# Reshaping a nanobody against a Burkholderiales glycosyltransferase domain

The surface this nanobody covers is made mostly of loops, with a helix at one side. It offers arginines for pairing with acids, serines for hydrogen bonding, and a tyrosine and several aliphatic side chains for hydrophobic contact. It belongs to a glycosyltransferase domain-containing protein from Burkholderiales. Every structure and outcome described here is a model's prediction, and none comes from an experiment.

Target sequence, possibly one domain of the protein: MPGDGTWLHKQASNSDLSPRRNARRHKILSQDYTDTQYSIWVDSNVALRVPAAVLVDEYLHSSDIAVFSHSSRSCTYEEAKRCMELEIDSSDLMSGQMEKYRADSFPENYGLAETTVVVRRNSARVSGFNARWWAEVCQHSVRDQLSFMYVVRSTNLAVHFIRPTKYLNSHFSITNRPAGRERISLI

Starting nanobody (VHH), 122 residues: QVQLVESGGGLVQAGASLRLSCAASGSFSYDDVQVMGWYRQAPGKQRELVAAIHVGTGLTNYADSVKGRFTISRDRAKNMVYLQMNSLKPEDTAVYYCNFLRASLLDVTMSWGQGTQVTVSS

Predicted complex (target, then binder):
Amino acid sequence: MPGDGTWLHKQASNSDLSPRRNARRHKILSQDYTDTQYSIWVDSNVALRVPAAVLVDEYLHSSDIAVFSHSSRSCTYEEAKRCMELEIDSSDLMSGQMEKYRADSFPENYGLAETTVVVRRNSARVSGFNARWWAEVCQHSVRDQLSFMYVVRSTNLAVHFIRPTKYLNSHFSITNRPAGRERISLI
Amino acid sequence: QVQLVESGGGLVQAGASLRLSCAASGSFSYDDVQVMGWYRQAPGKQRELVAAIHVGTGLTNYADSVKGRFTISRDRAKNMVYLQMNSLKPEDTAVYYCNFLRASLLDVTMSWGQGTQVTVSS
Repeated sequence: MPGDGTWLHKQASNSDLSPRRNARRHKILSQDYTDTQYSIWVDSNVALRVPAAVLVDEYLHSSDIAVFSHSSRSCTYEEAKRCMELEIDSSDLMSGQMEKYRADSFPENYGLAETTVVVRRNSARVSGFNARWWAEVCQHSVRDQLSFMYVVRSTNLAVHFIRPTKYLNSHFSITNRPAGRERISLI
Repeated sequence: QVQLVESGGGLVQAGASLRLSCAASGSFSYDDVQVMGWYRQAPGKQRELVAAIHVGTGLTNYADSVKGRFTISRDRAKNMVYLQMNSLKPEDTAVYYCNFLRASLLDVTMSWGQGTQVTVSS
């Protein structure tokens, strides 16, 4: 769906950083890549079926950021347990991260985002959030979903949860595309 | 690997009802998401979504052309999905395919049934 004149389709750049961390920098630090009013991150296995402006108009409104609500879980701690079961990242890193969050009284069942689509207002408030989110990813697991709601809470960011899930939402389609290709859409 | 068994198709007159069933069986995996549903394809046309349901939550999605006439439901214990098709029209004539989307943190896969013919005569 690239090429409607309001979109910048960008593949992840190569660098000396690990591929996972490099991809997360492009995703999280949207302000480093554009001066536009809005940005939309889309994982490689998700395609938009509507113009990007429709997503901004329908989902963002007065919120700072719009993401999907997680399809299966509502708890960061349960997500971390699942990630450890599947060996998605280091169990030591994820366990340490969850111990930090418990010590900081981060609640169970606070909500959980899927960050496969991230619609953002490119404001100073969101830039501050992105920097804090990036700092968590740098200090802890590269699984940015594990820190997202923690940072939302600590920054009091206004989040809209897109419904229904991407698997049922008519604005999106899911493909069996290999991971590692990323799209950044700018308005 | 998942196998899908469809049933319930047939020939009916306009205005009639049919109920399609789809049963999923096979090896289980560490699925986080299971979405079952129905697509249809008429001759010379592209396969299109009819209805889908998230097995775990019961959330649904319908094509505009079937809203109010078709109802999708599930039986979680049996891994079955049903499509109740009321007020059938000739334009509903198609091969109906069961679809099962399974997602985990590792991958997303889709399985398809062999299809069942629905024919609606005027």

Residues are numbered sequentially along each chain, without an antibody numbering scheme. At the start, the binder's Asp32 in CDR1 pairs with the target's Arg73 and Arg82. The binder's Val33, Leu101 and Ala103 gather around the target's Tyr167, while Leu105 and Leu106 in CDR3 reach the target's Ile88. Each round mutates the best design so far, the incumbent, and is judged against it.

## The target's Leu168, Tyr167 and arginine-flanked patch

Round 1 pairs N61M in CDR2 with T109Q in CDR3. If both were made, binding would probably be compromised. The binder's Asn61 lies against the target's Leu168 and hydrogen-bonds to its backbone, whereas Thr109 only grazes the target's Asn176. Methionine has no amide to keep that bond, a plausible cost, but the variant has no reliable pose and the two effects cannot be separated.

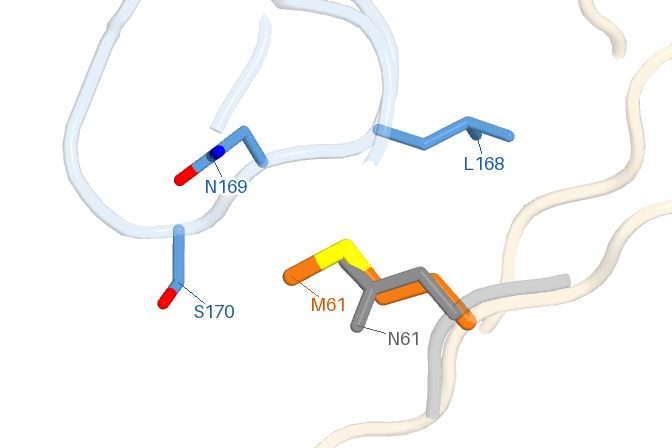
N61M beside the target's Leu168, Asn169 and Ser170, with the old side chain gray, the new one orange and target residues blue. Dashes in these pictures mark polar contacts in a single prediction; the description keeps to bonds found in a majority of the models.

Round 2 combines D31N in CDR1 with L105H in CDR3. Basically, the pair pushes predicted binding far downward. The binder's Leu105 nestles among the target's Arg82, Cys83, Leu86 and Ile88, and Asp31 just brushes Arg82. A polar histidine may suit that largely greasy patch poorly, and asparagine removes a negative charge near an arginine. With no dependable pose, either could be responsible.

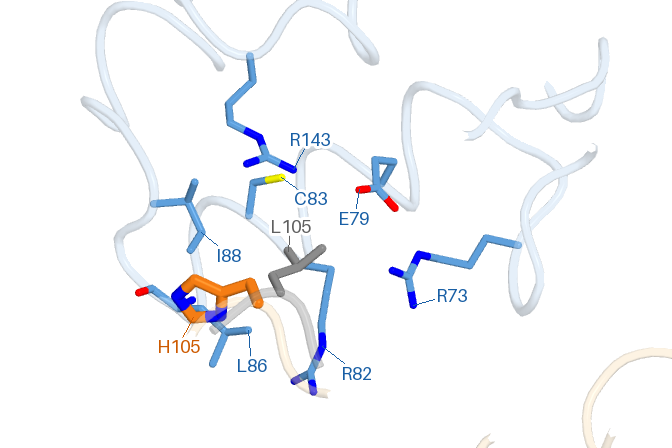
L105H, overlaid on the earlier pose, among the target's Arg82, Cys83, Leu86 and Ile88.

Round 3 brings L59N in CDR2 and L101E in CDR3. Once they are introduced, the nanobody is predicted to become a much weaker binder. Its Leu59 has only marginal contact with the target's Leu168, but Leu101 rests against the target's Tyr167. The model cannot place the variant with confidence. Burying a charge beside an aromatic ring is the likelier problem, though glutamate is not tested alone.

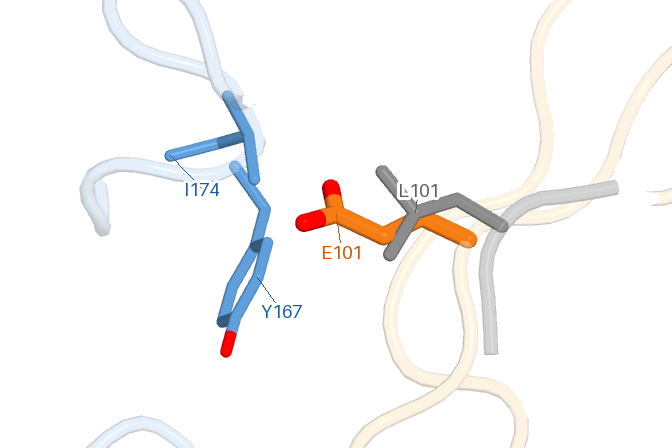
L101E, overlaid on the earlier pose, near the target's Tyr167 and Ile174.

## Around the target's Arg82 and Ile88

In round 4, L105F within the binder's CDR3 disfavors modelled binding. Phenylalanine keeps the hydrophobic character that leucine presents to the target's Arg82, Cys83, Leu86 and Ile88, but it is larger and flatter. No trustworthy pose emerges, which suggests that the ring is hard to accommodate as this design sits.

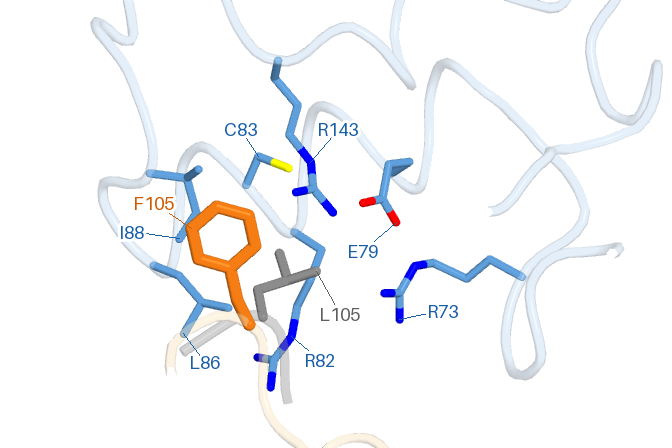
L105F with the target's Arg82, Cys83, Leu86, Ile88 and Arg143.

Round 5 tests D32S in CDR1, and the variant's predicted affinity comes out behind the incumbent's. The binder's Asp32 forms salt bridges with the target's Arg73 and Arg82, plus a backbone hydrogen bond to Ser72. Serine could keep the backbone bond but has no charge to offer the arginines. Its pose is uncertain, so the value of the salt bridges is inferred.

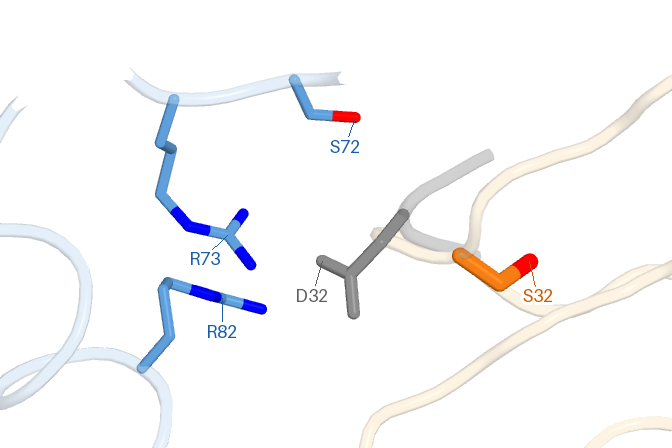
D32S facing the target's Ser72, Arg73 and Arg82.

Round 6 moves one residue along CDR1. If D31G were made, binding would probably be severely compromised. The binder's Asp31 scarcely meets the target's Arg82, so contacts do not explain the size of the loss, and the variant's placement is unresolved. Glycine may loosen the loop that presents Asp32, or the negative charge may matter at a distance. Round 2 also removes that charge.

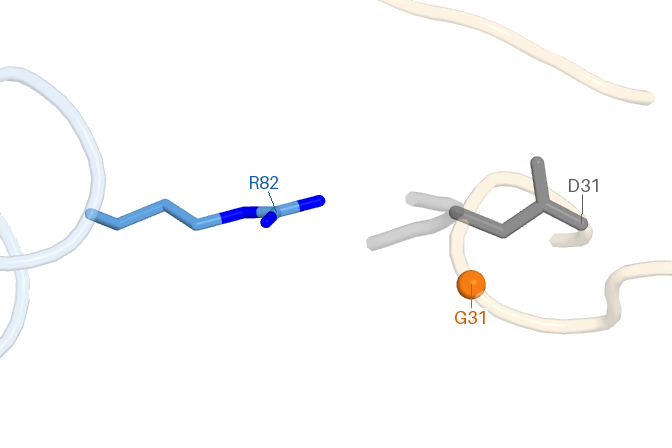
D31G, overlaid on the earlier pose, near the target's Arg82.

Round 7 joins V35I in CDR1 to L105F. Basically, the combination pushes computed binding upward, and it becomes the incumbent. Where the binder's Val35 hardly reaches the target's Tyr167 and Leu168, the longer Ile35 presses against both. The pose shifts, and Phe105 lies against the target's Ile88 and Arg143. The binder's Leu49 and Ala52 now meet Leu168, and its His54 gains a hydrogen bond to the target's Ser72, while Asn61 loses its bond to the Leu168 backbone.

Compare round 4, where L105F alone loses ground. Adding V35I reverses that result, perhaps by seating the binder so that the ring has room. Whether V35I would help without the phenylalanine is untested.

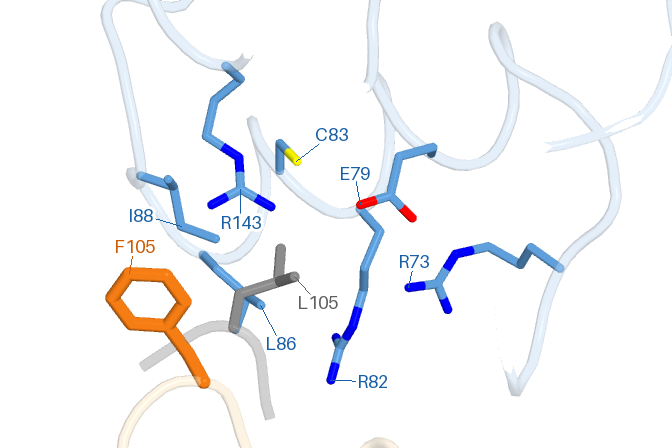
L105F amid the target's Arg82, Leu86, Ile88 and Arg143.

## The target's Tyr167 and the serine loop

Round 8 makes V33F in CDR1, with T57L and N61F in CDR2. Once all three are in, the nanobody is expected to bind far more weakly. In the incumbent, Val33 contacts the target's Tyr167, Thr57 its Ser72, and Asn61 its Pro164. Each replacement is bulkier, so crowding is a reasonable guess, but no credible pose shows where it would arise.

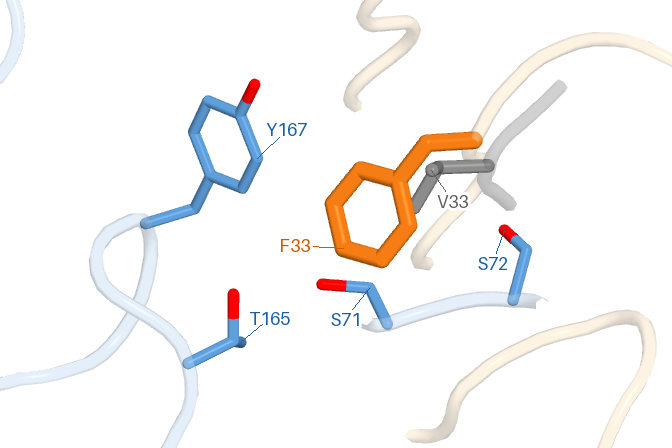
V33F beside the target's Ser71, Ser72, Thr165 and Tyr167.

In round 9, L101P and F105N within CDR3 strongly disfavor predicted binding. The binder gives up leucine against the target's Tyr167 and phenylalanine against its Ile88 and Arg143. Proline restricts the backbone, and asparagine supplies little hydrophobic surface. Either could undo the fit, and the model finds no convincing arrangement.

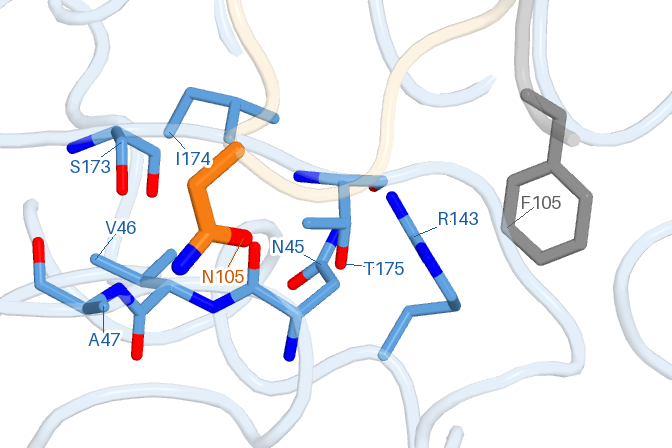
F105N, overlaid on the earlier pose, with target residues including Arg143, Ser173 and Ile174.

Round 10 tries M110R in CDR3. The variant's computed affinity comes out ahead, making it the new incumbent. The binder's Met110 has no consistent contact with the target, whereas Arg110 hydrogen-bonds to the backbone of the target's Tyr167. Arginine's reach and hydrogen-bond donors suit an exposed backbone carbonyl. That bond probably explains the gain, which comes even though the binder's Ile35 loses contact with Tyr167.

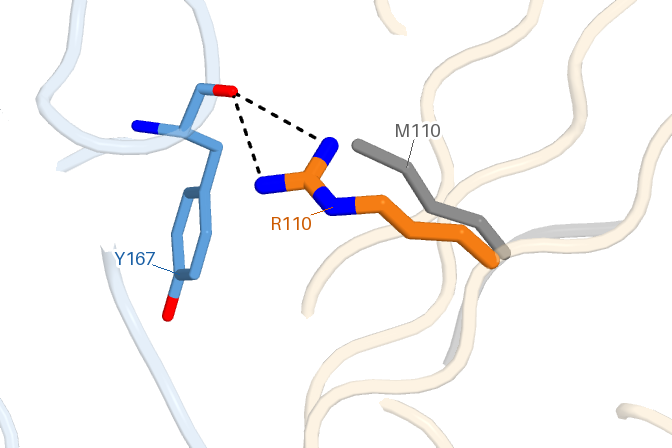
M110R next to the target's Tyr167.

## The target's Ile88, Arg177 and Ser72

Round 11 enlarges the ring in CDR3. If F105W were made, binding would probably be about untouched, so the incumbent stays. Trp105 keeps contact with the target's Ile88, drops Arg143, and makes a backbone hydrogen bond to Arg177. The binder's Ile35 also regains the target's Tyr167. These exchanges seem to balance, leaving either aromatic residue acceptable in this setting.

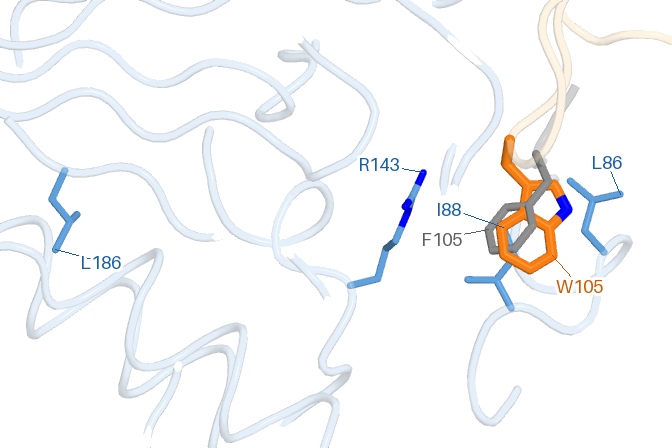
F105W with the target's Leu86, Ile88, Arg143 and Leu186.

Round 12 couples H54F in CDR2 with A103V in CDR3. Basically, they send predicted binding sharply downward. The binder's His54 hydrogen-bonds to the target's Ser72 and the backbone of Ser71, which a phenylalanine side chain cannot do. Ala103 sits against the target's Tyr167, where valine may be too wide. Both explanations remain open, since the variant cannot be positioned reliably.

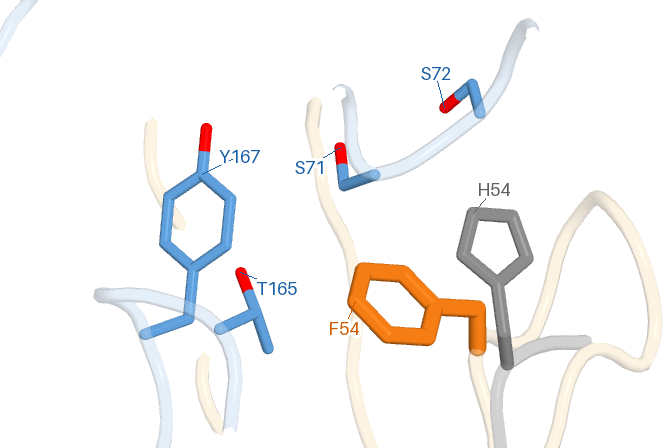
H54F near the target's Ser71, Ser72, Thr165 and Tyr167.

Round 13 tests L106S in CDR3. Once it is introduced, the nanobody is modelled as neither a tighter nor a weaker binder, and the incumbent is kept. Leucine and serine make the same backbone-to-backbone hydrogen bond with the target's Arg177, and the binder's Ile35 again picks up the target's Tyr167. A position that works through its main chain can often tolerate a very different side chain.

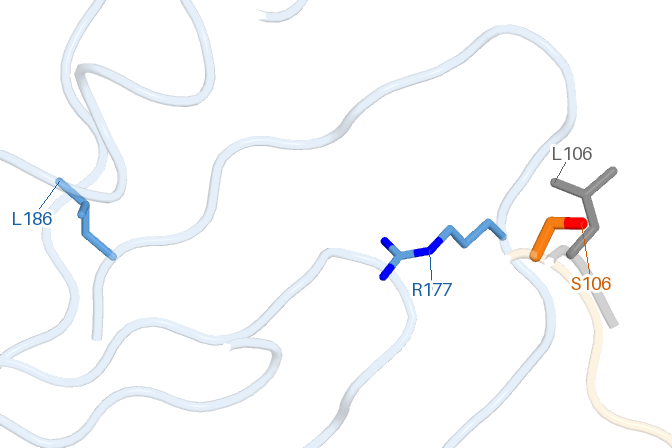
L106S beside the target's Arg177 and Leu186.

## From the target's Tyr167 to His70 and Ser71

In round 14, T57H in CDR2, together with A103D and F105I in CDR3, heavily disfavors modelled binding. His57 trades contact with the target's Ser72 for a hydrogen bond to the Ser71 backbone. Asp103 adds a hydrogen bond to the target's Tyr167. Ile105 meets the target's Leu86 and Ile88, leaves Arg143, and makes a backbone bond to Arg177.

The pose also shifts. The binder's Asp31, Ile35 and Asn61 gain contacts, but its Asp32 loses the salt bridge to the target's Arg73 and the bond to Ser72, and its Leu49 leaves the target's Leu168. New hydrogen bonds apparently fail to repay the disturbed anchors, although no single mutation can be blamed.

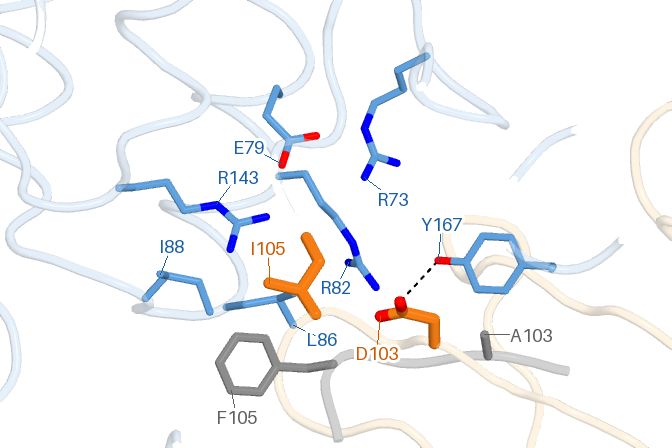
F105I and A103D with the target's Arg82, Leu86, Ile88, Arg143 and Tyr167.

Round 15 makes V33I in CDR1, and the variant's expected affinity falls far behind the incumbent's. The binder's Val33 touches both Ser71 and Tyr167 of the target. Isoleucine adds just one carbon, yet the model no longer settles on a pose. A snug space is the likely reason, consistent with the loss that accompanies phenylalanine here in round 8.

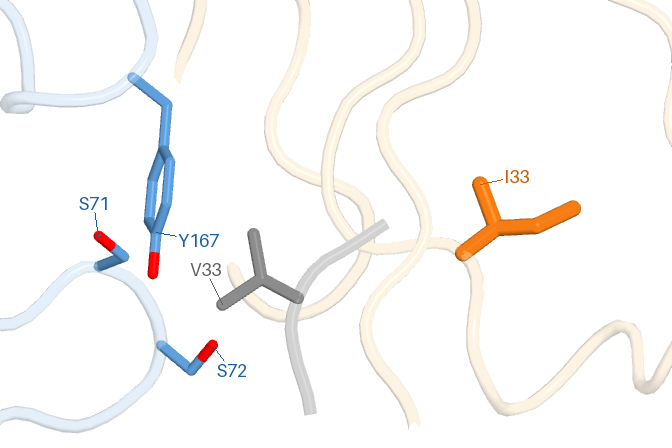
V33I, overlaid on the earlier pose, near the target's Ser71, Ser72 and Tyr167.

Round 16 takes F105I by itself. If it were made, binding would probably be compromised. Ile105 keeps the target's Ile88 and exchanges Arg143 for Leu86, while the pose shifts and the binder's Thr57 leaves the target's Ser72. Tryptophan also gives up Arg143 without a penalty, so the broad aromatic face may be what matters in this background. The loss is smaller than in round 14, implying that the other mutations there add harm.

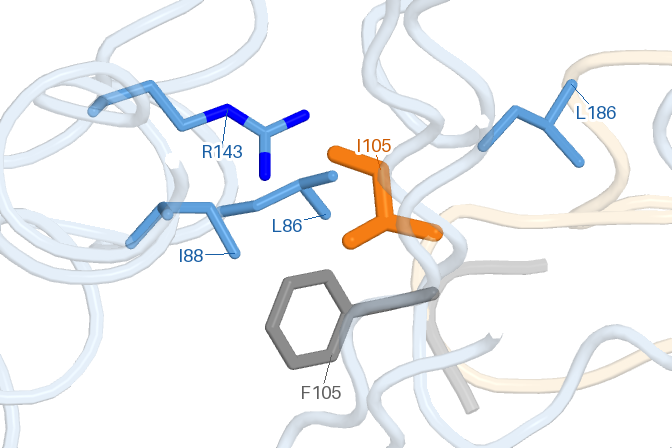
F105I among the target's Leu86, Ile88, Arg143 and Leu186.

Round 17 combines T57N and L59R in CDR2 with D107E in CDR3. Basically, the trio moves predicted binding upward and takes over as the incumbent. Asn57 replaces threonine's contact with the target's Ser72 by a hydrogen bond to the Ser71 backbone. Leu59 has no lasting contact, but Arg59 reaches the backbone of the target's His70. The longer Glu107 lies against the target's Asn176, which aspartate only skims. Polar side chains suit this exposed backbone, though the credit cannot be divided among the three.

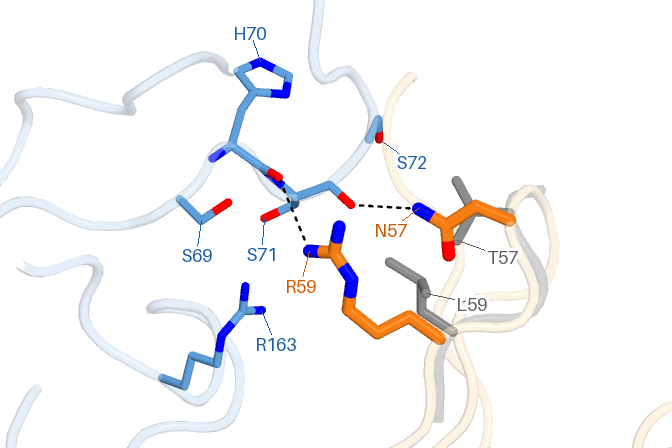
T57N and L59R along the target's Ser69, His70, Ser71 and Ser72.

## What this surface asks of a binder

The best design overall comes from round 17 and carries V35I, T57N, L59R, L105F, D107E and M110R. It is predicted to bind far better than the starting nanobody, with moderate confidence in the modelled interface.

Best design: QVQLVESGGGLVQAGASLRLSCAASGSFSYDDVQIMGWYRQAPGKQRELVAAIHVGNGRTNYADSVKGRFTISRDRAKNMVYLQMNSLKPEDTAVYYCNFLRASFLEVTRSWGQGTQVTVSS

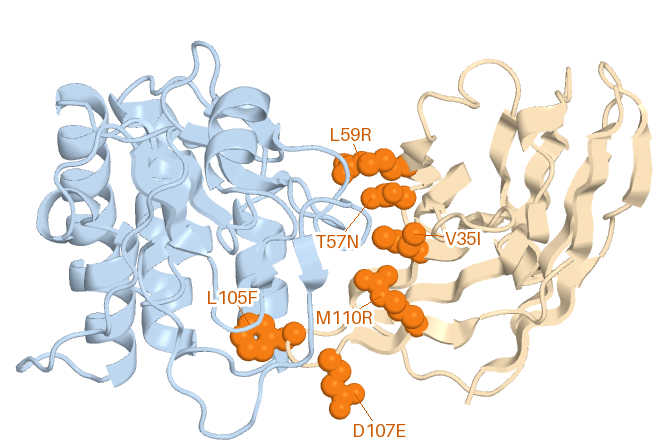
The whole final complex, with the target pale blue, the binder pale orange and side chains that differ from the start as orange spheres.

The predictions favor a close hydrophobic fit around the target's Tyr167 and Leu168. The binder's Val33, Leu101, Ala103 and Val108 surround the tyrosine, while Ile35, Leu49, Ala52 and Asn61 meet the leucine. Toward the target's Ile88, they favor phenylalanine or tryptophan at binder position 105, with Ile35 present.

Around that center, they favor an acid at binder position 32 for the target's Arg73 and Arg82, and hydrogen-bond donors for its exposed backbone. The binder's His54, Asn57 and Arg59 serve the target's His70 to Ser72 stretch, and Arg110 serves Tyr167. The binder's CDR3 also runs along the target's Asn176 and Arg177, where position 106 accepts leucine or serine.

The predictions argue against enlarging the binder's Val33, stripping the acid from position 31 or 32, and substituting isoleucine for Phe105. Less certainly, because these changes come only in combinations, they discourage charge or proline at 101, larger residues at 103, polar residues at 105, and hydrophobic replacements for His54 or Asn61.